# Designing a minibinder against Cj1449c

A phenylalanine projected from a helix of the target, the UPF0306 protein Cj1449c, and side chains from two helices of an 87-residue minibinder gathered around it. Beside it lay a set of target strands, which met a loop of the binder and the start of its fourth helix.

Target sequence: MDERILEFIKNEQLLSWAMIDEKGVYTASAFYAFDEKNLAFIIASHEDTKHIRLASENSSIALNIAKESKIAFLKGVQAKAEFKMASKEQMKIYFSKFPFAKFDKSAKIYALELFWLKFTNNALGLSKKLEFYKK

Starting binder: SDEEDARLVERLARLILADIRARARARGGGKTTAEEVSRDLFLGLRAVSRAYPEEFRHIAARQNLDSRINVFPFLALAVQRVAAAQQ

Predicted structure:
């Protein structure tokens, strides 16, 4: 993965993600850590939420990370990913970024393992789009 | 408003930081391990969330966050910013 994409992902903290709903699309937001080895966004949630139920029923999800201001050009990542339970190693990655979370027994940790990503950087009147495919 | 929301976030972050510091003082002011820092941050987040439940719900709604699970990292980042600004 291009270092510029990795730098953006590592410097941001919040993603919006979308999952298939019976009659359309549902969205939620989550703070994330990034697993560079497996190219996965690692998130926490309560197990008994609508977004976890929907993602468990259909693991095909999309996500977006945006950085903007009223005056500045947009930077962002769009990705397609598969929803999975986090591995022990991925849980450690999440807790490295959010160490307090390991004391919260109500949280479950999940992985959004990307297989496609588009990075857009429109800063300073330049438009640059980078595409990445896993596999 | 966005300005009112920012002031609320800062106010809660200051309360959390104060709780963390009070716990550190109660331990006698010795060296604090990384695990103790993390535990105190969680306990501060939890204590303030229990004292100000309406404010936490407001932040979750305004930031489109999954309830307490994602308000905690949101405010943890705010605590970090407030602590850094005080040095």
């Amino acid at each position: 993965m291009d270092e510029r994409i990795l730098e953006f992902i590592k410097n941001e903290q919040l993603l919006s993600w979308a999952m298939i709903d019976e009659k359309g699309v549902y969205t939620a937001s989550a703070f994330y850590a990034f697993d560079e080895k497996n190219l996965a966004f690692i998130i926490a949630s309560h197990e008994d939420t609508k977004h976890i139920r929907l993602a468990s029923e259909n693991s095909s999800i999309a996500l977006n990370i945006a950085k903007e201001s009223k005056i500045a050009f947009l930077k962002g990542v769009q990705a397609k990913a598969e929803f999975k339970m986090a591995s022990k190693e991925q849980m450690k990655i999440y807790f490295s970024k959010f160490p307090f979370a390991k004391f919260d027994k109500s949280a479950k940790i999940y992985a959004l393992e990307l297989f496609w990503l588009k990075f857009t950087n429109n800063a300073l009147g330049l438009s640059k789009k980078l595409e990445f495919y896993k596999k | 408003s966005d300005e009112e929301d920012a002031r609320l976030v800062e106010r809660l972050a200051r309360l959390i930081l104060a709780d963390i510091r009070a716990r550190a003082r109660a331990r006698g002011g010795g060296k604090t391990t990384a695990e103790e820092v993390s535990r105190d941050l969680f306990l501060g987040l939890r204590a303030v969330s229990r004292a100000y439940p309406e404010e936490f719900r407001h932040i979750a709604a305004r930031q489109n966050l999954d309830s307490r699970i994602n308000v905690f990292p949101f405010l943890a980042l705010a605590v970090q910013r407030v602590a850094a600004a005080q040095q």

All structures and outcomes described here came from computation, and none was measured in the laboratory. Each variant was made from the best design so far, called the template, and its substitutions were carried forward only if it ranked higher. Substitutions always refer to the binder.

## The pocket beside target Phe100

The substitution Phe72Val shortened a helix 4 residue that only grazed target Phe100. Predicted affinity fell sharply, and the binder could no longer be placed with confidence. So slight a contact did not explain the loss, although the ring may have supported the binder's own fold.

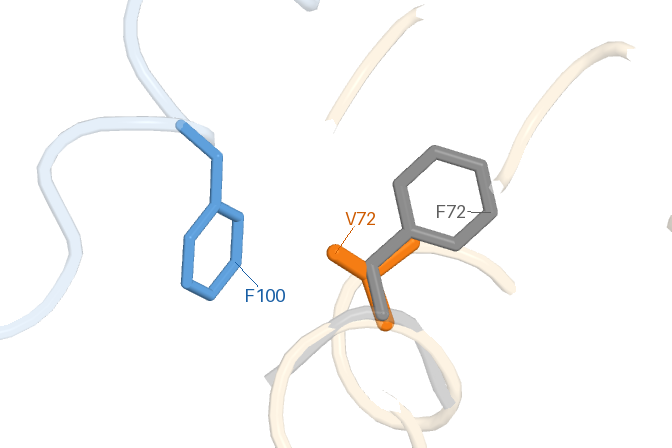
Phe72Val beside target Phe100, with the old side chain in gray, the new one in orange and the target residue in blue. Dashes in these pictures mark polar contacts in a single prediction; the text counts only contacts that most of the models share.

Ile69Tyr + Pro73Phe put two aromatic rings on helix 4. Binder Ile69 had rested against target Ala44, Ser45, His46 and Ala107, and Pro73 against target Phe31, Phe98 and Phe100. The variant underperformed in silico. The tyrosine met only target His46 and Asp104, the phenylalanine traded target Phe98 for Tyr94 and Ala101, and binder Asn70 lost its hydrogen bond to the backbone of target Phe31. Together the rings probably crowded the pocket.

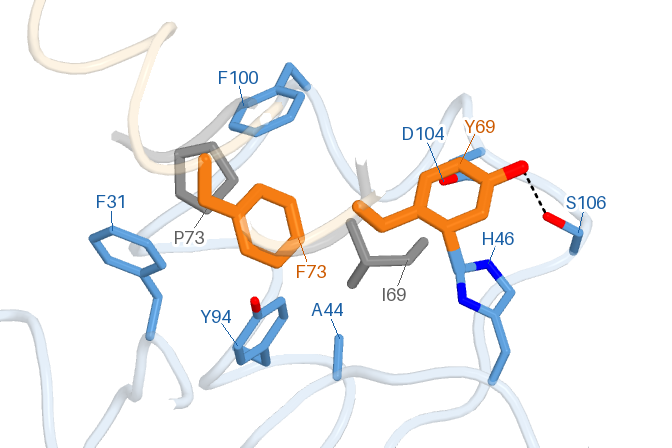
Ile69Tyr + Pro73Phe among target Phe31, His46, Tyr94, Phe100 and Asp104.

Ile69Phe + Phe74His replaced the same isoleucine, along with a ring that lay against target Phe31. This pair was predicted to improve binding and became the template. Binder Phe69 kept the isoleucine's partners and added target Ser106, while His74 still met target Phe31. Fuller packing may have helped, but the two contributions could not be separated.

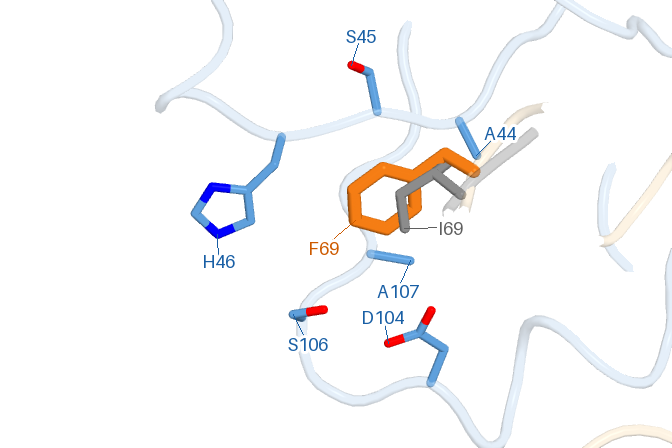
Ile69Phe with target Ala44, Ser45, His46, Ser106 and Ala107.

## The strands and the aromatic helix

In Arg39Trp + Asp66Leu, the helix 2 arginine had leaned on target Phe103, and the loop aspartate had brushed target Ala28 and His51. The variant ranked far lower. Although the tryptophan met target Phe103 and the leucine target Ala28, the binder shifted, and its Arg68 lost a salt bridge to target Asp104 and a hydrogen bond to Ser106. The new hydrophobic contacts apparently did not repay that loss.

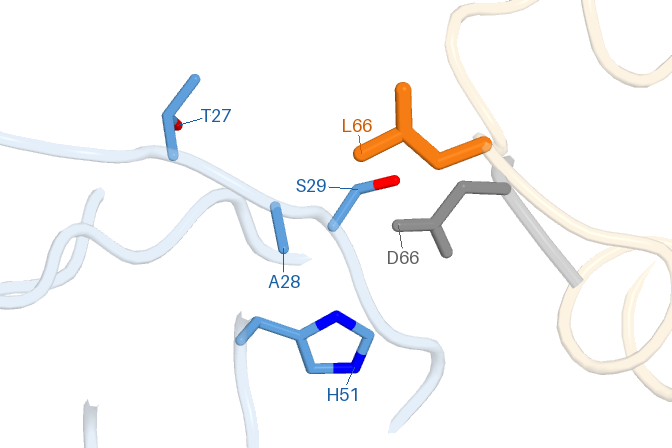
Asp66Leu near target Thr27, Ala28, Ser29 and His51.

Leu41Met + Leu65Asn + Asn70Leu altered leucines touching target Phe100 and Phe31, respectively, and an asparagine bonded to the backbone of target Ser29 and Phe31. Predicted affinity was essentially unchanged, so the template stayed. The methionine kept its contact, Asn65 made little, and Leu70 lay against the two target residues that the asparagine had bonded. Added packing may have offset the lost hydrogen bonds.

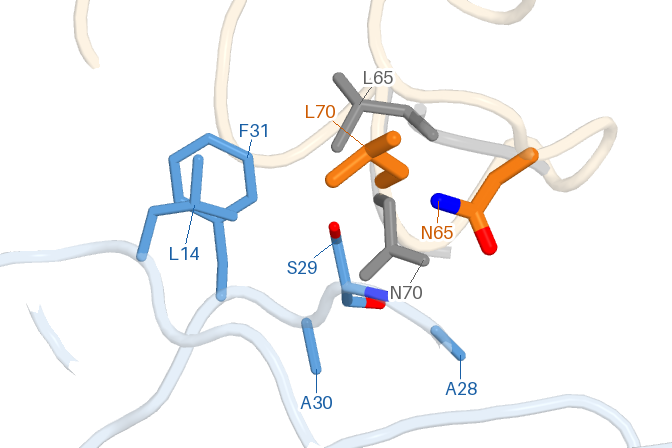
Asn70Leu and Leu65Asn beside target Leu14, Ser29, Ala30 and Phe31.

Phe42Leu + Pro73Ile changed a helix 2 ring that spanned target Phe100, Phe103 and Asp104, and the proline among target Phe31, Phe98 and Phe100. The pair was predicted to impair binding. The isoleucine kept the proline's partners, but the leucine fell short of target Phe100, and binder Phe69 moved toward that ring and away from target Ser45, His46 and Ser106. Either substitution could have disturbed the packing.

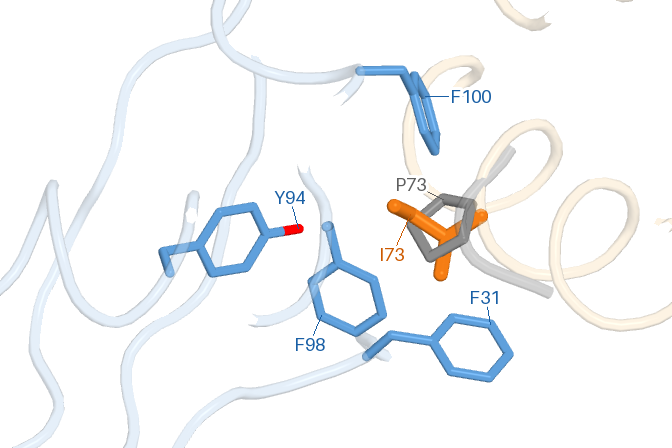
Pro73Ile among target Phe31, Tyr94, Phe98 and Phe100.

## The rim around target Phe103 and Asp104

Arg68Pro replaced the arginine that bonded to target Asp104 and Ser106. Predicted affinity fell. The proline found no lasting partner, and binder Asn70 lost its hydrogen bond to the backbone of target Phe31. This single substitution suggested that the arginine's polar contacts mattered, though proline may also have altered the local backbone.

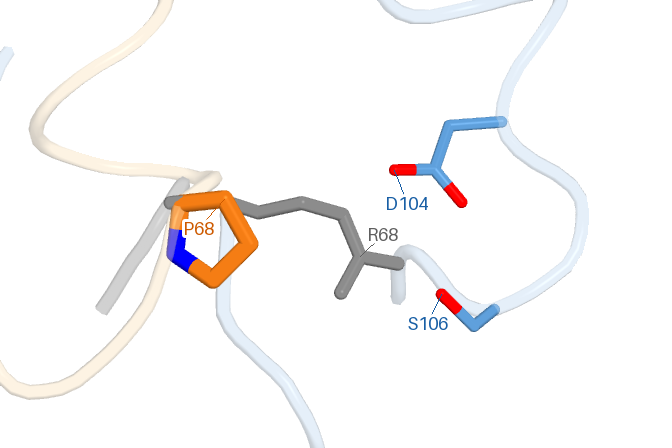
Arg68Pro opposite target Asp104 and Ser106.

Glu35His + Leu45Phe changed two helix 2 residues, which had touched target Phe103 and Phe100, respectively. The variant underperformed severely in silico. No reliable binding arrangement emerged, so there were no contacts to explain the result. One possibility was that a ring at position 45 did not fit beside target Phe100.

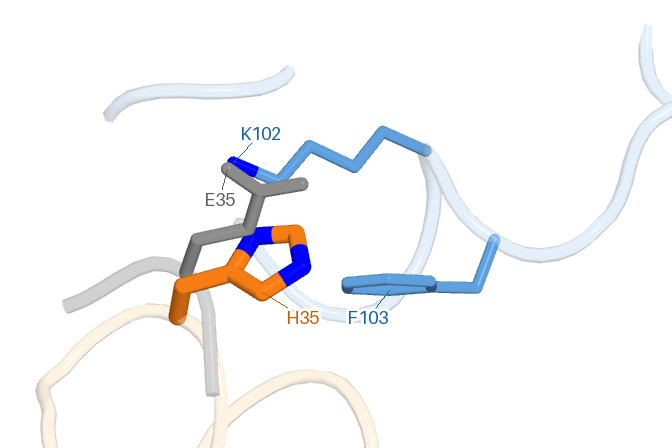
Glu35His near target Lys102 and Phe103.

## Helix 4 and the loop before it

Phe69Leu + Pro73Lys + His74Phe changed the ring lying along target Ala44 to His46, the proline in the target's phenylalanine cluster, and the histidine on target Phe31. It ranked lower than the template. The leucine left target Ala44 to His46 for the Phe100 side of the pocket, and binder Asn64 and Asn70 lost hydrogen bonds to target Ser29. The lysine kept the proline's partners, but a charge among aromatic rings may have carried a desolvation cost.

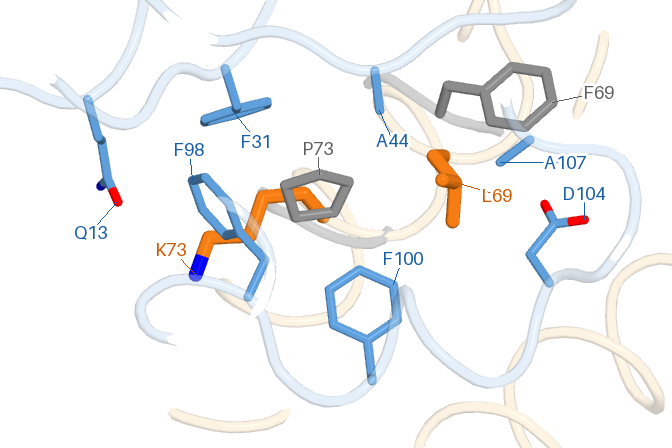
Phe69Leu and Pro73Lys with target Phe31, Ala44, Phe98, Phe100 and Asp104.

Ala60Gly + Phe69Ile + Pro73Val changed the same ring and proline, plus a helix 3 alanine that had no persistent contact with the target. Predicted affinity rose greatly, and the variant became the template. Binder Ile69 now spanned the pocket from target Ala44, Ser45 and His46 to Phe100, Ala101, Asp104 and Ala107, and both it and Arg68 formed backbone hydrogen bonds to target His46. The valine kept the proline's aromatic partners. Since the starting design also had Ile69, its wider reach probably depended on the surrounding substitutions, perhaps through valine letting the helix seat differently.

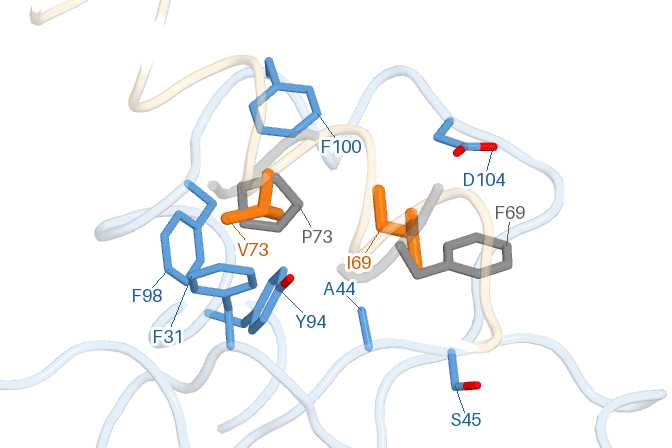
Phe69Ile and Pro73Val among target Phe31, Ala44, Ser45, Phe98 and Phe100.

Ile69Phe + Asn70Met replaced that isoleucine and its neighbor, which now bonded to the backbone of target Phe31 and Ala44. The variant ranked far lower. The ring lost target Ser45, His46 and Asp104 while reaching Tyr94, and the methionine lay along target Ser29 to Phe31 without the asparagine's hydrogen bonds. Leucine had been tolerated at position 70 in an earlier combination, so the loss may have reflected two larger side chains in a more closely seated helix.

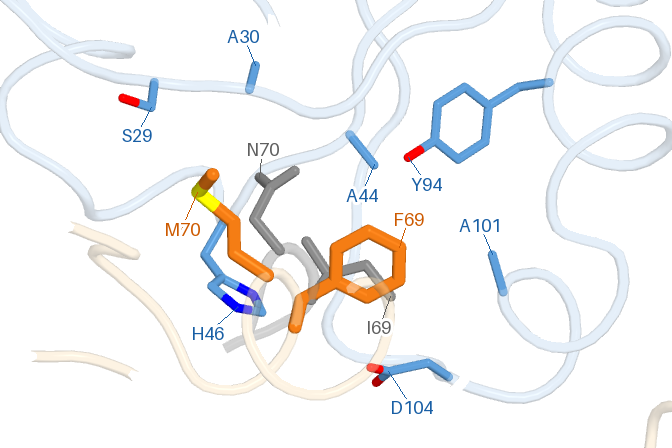
Ile69Phe + Asn70Met with target Ser29, Ala30, Ala44, His46 and Tyr94.

Asp66Lys reversed the charge of a loop residue that only skimmed target Tyr26 to Ala28, Thr49 and His51. It outperformed the template in silico and took its place. The lysine lay against target Tyr26 and Ala28 and bonded to the backbone of Thr27, while binder Gln63 and Asn64 gained hydrogen bonds to the same strand. A long aliphatic chain with a terminal amine likely suited this surface because it could both pack and donate a hydrogen bond, whereas the earlier leucine could only pack.

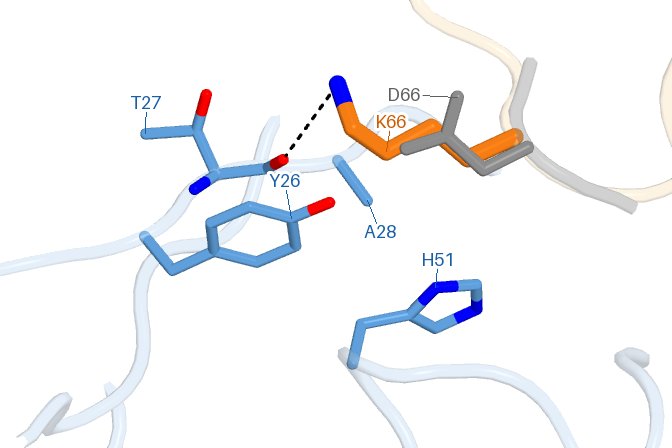
Asp66Lys beside target Tyr26, Thr27, Ala28 and His51.

## The phenylalanine cluster and its edges

Phe72Trp enlarged a ring that by now rested on target Phe100. The variant ranked about level with the template and was not kept. The tryptophan preserved the contact, and binder Leu77 reached target Phe98. Taken with the valine result, this suggested that position 72 needed a large, perhaps aromatic, side chain.

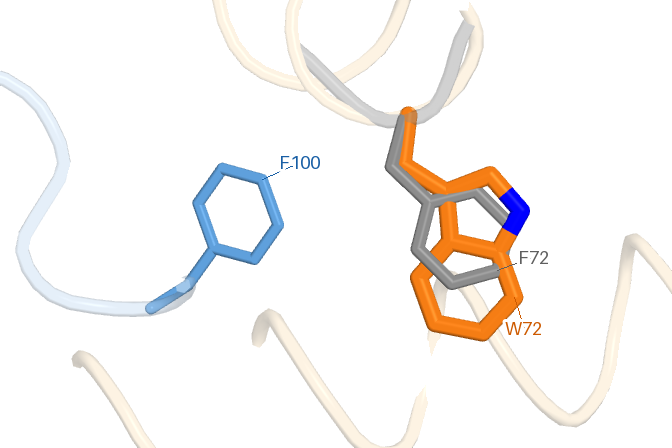
Phe72Trp next to target Phe100.

Arg39Glu + Val73Met changed the arginine on target Phe103 and the valine among target Phe31, Phe98 and Phe100. Predicted affinity fell. Both positions kept their partners and the methionine extended to target Tyr94, but binder Ile69 lost target Phe100. The longer side chain may have displaced the isoleucine, although the charge reversal could also have contributed.

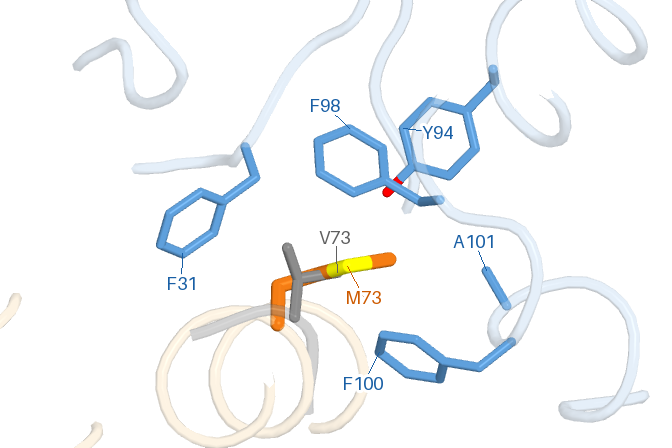
Val73Met among target Phe31, Tyr94, Phe98 and Phe100.

Ile69Phe + Leu77Met replaced the pocket-spanning isoleucine and a leucine touching target Gln13 and Phe31. The substitutions were predicted to impair binding. The ring again reached target Tyr94 and gave up packing against Ser45 and His46, though its backbone hydrogen bond survived, and the methionine lost target Gln13. Phe69 had been part of an improvement alongside binder Pro73, so its fit seemed to depend on its neighbors.

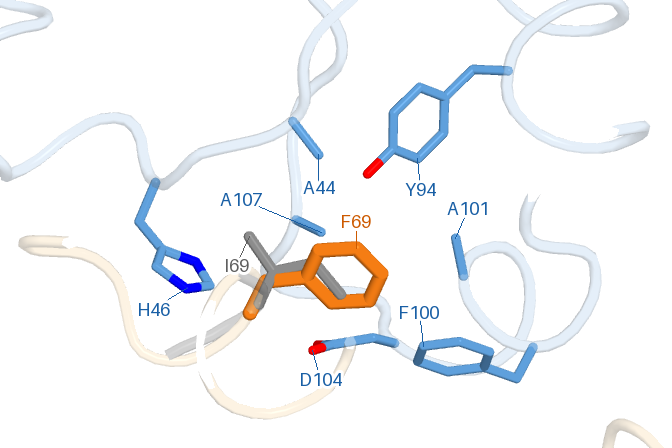
Ile69Phe with target Ala44, His46, Tyr94, Phe100 and Ala107.

In Leu65Val + Ala76Leu + Leu77Tyr, the loop leucine had touched target Ser29 and Phe31, the alanine target Phe100, and the helix leucine target Gln13 and Phe31. This variant underperformed in silico. Both enlarged side chains reached target Phe98, while the valine lost target Phe31. The contacts gave no clear cause, and adding more of them evidently did not ensure a better fit.

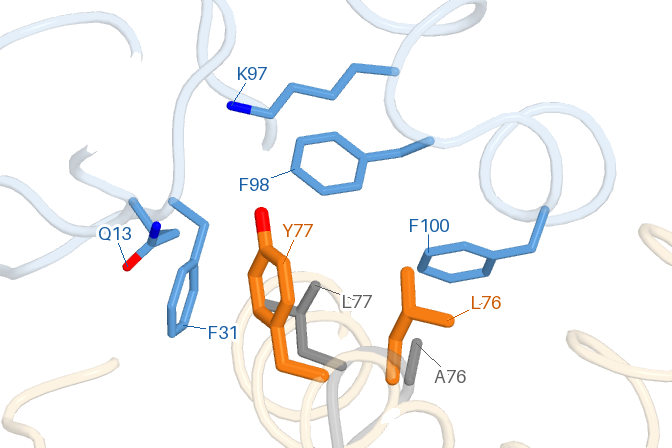
Leu77Tyr and Ala76Leu near target Gln13, Phe31, Phe98 and Phe100.

Glu35Phe put a ring in place of the glutamate on target Phe103. Predicted binding hardly changed, and the template was retained. The phenylalanine met the same partner and nothing else, suggesting that this edge position had little to gain from an aromatic side chain.

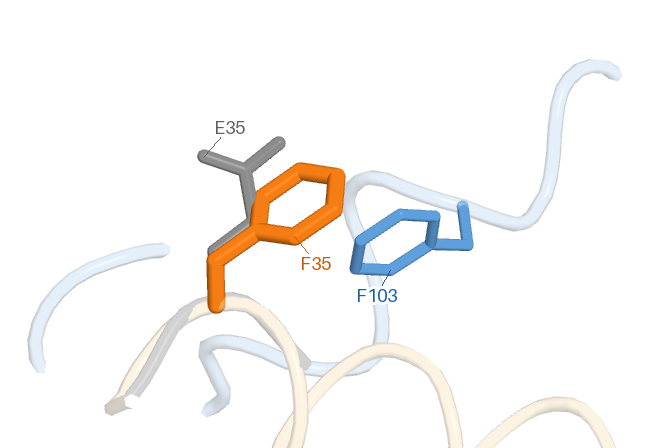
Glu35Phe beside target Phe103.

## The interface as a whole

The best design was the template established by Asp66Lys. It differed from the start by Ala60Gly + Asp66Lys + Pro73Val + Phe74His, ranked far higher, and had a confidently predicted interface.

Final binder: SDEEDARLVERLARLILADIRARARARGGGKTTAEEVSRDLFLGLRAVSRAYPEEFRHIGARQNLKSRINVFVHLALAVQRVAAAQQ

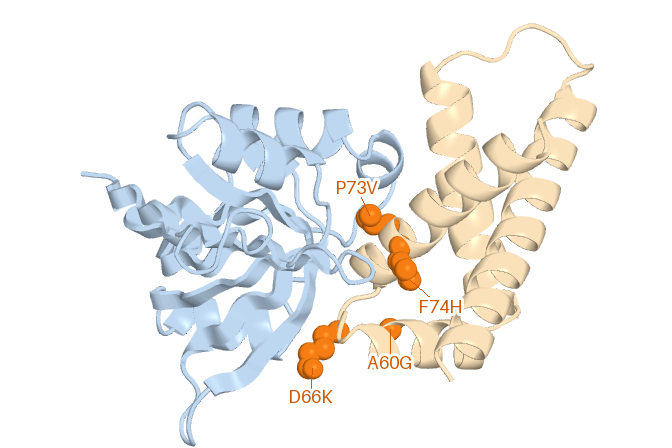
The final complex, with the target in pale blue, the binder in pale orange and the side chains that differ from the start as orange spheres.

The predictions favored a hydrophobic collar around target Phe100, built from binder Leu41, Phe42, Leu45, Ile69, Phe72, Val73 and Ala76. Position 72 accepted phenylalanine or tryptophan but not valine. The preferred pocket pair was Ile69 with Val73. Every variant with a side chain larger than valine at 73 ranked lower, as did those pairing Phe69 with Val73, though each carried other substitutions. Binder Leu65, His74 and Leu77 covered target Phe31.

Around this core, the predictions favored polar anchors: Arg68 for target Asp104 and Ser106, Lys66 for the target strand from Tyr26 to Ala28, and, less certainly, Asn70 for the backbone of target Phe31 and Ala44. They weighed against removing the arginine, shrinking the collar's aromatic rings, or adding bulk or charge at position 73.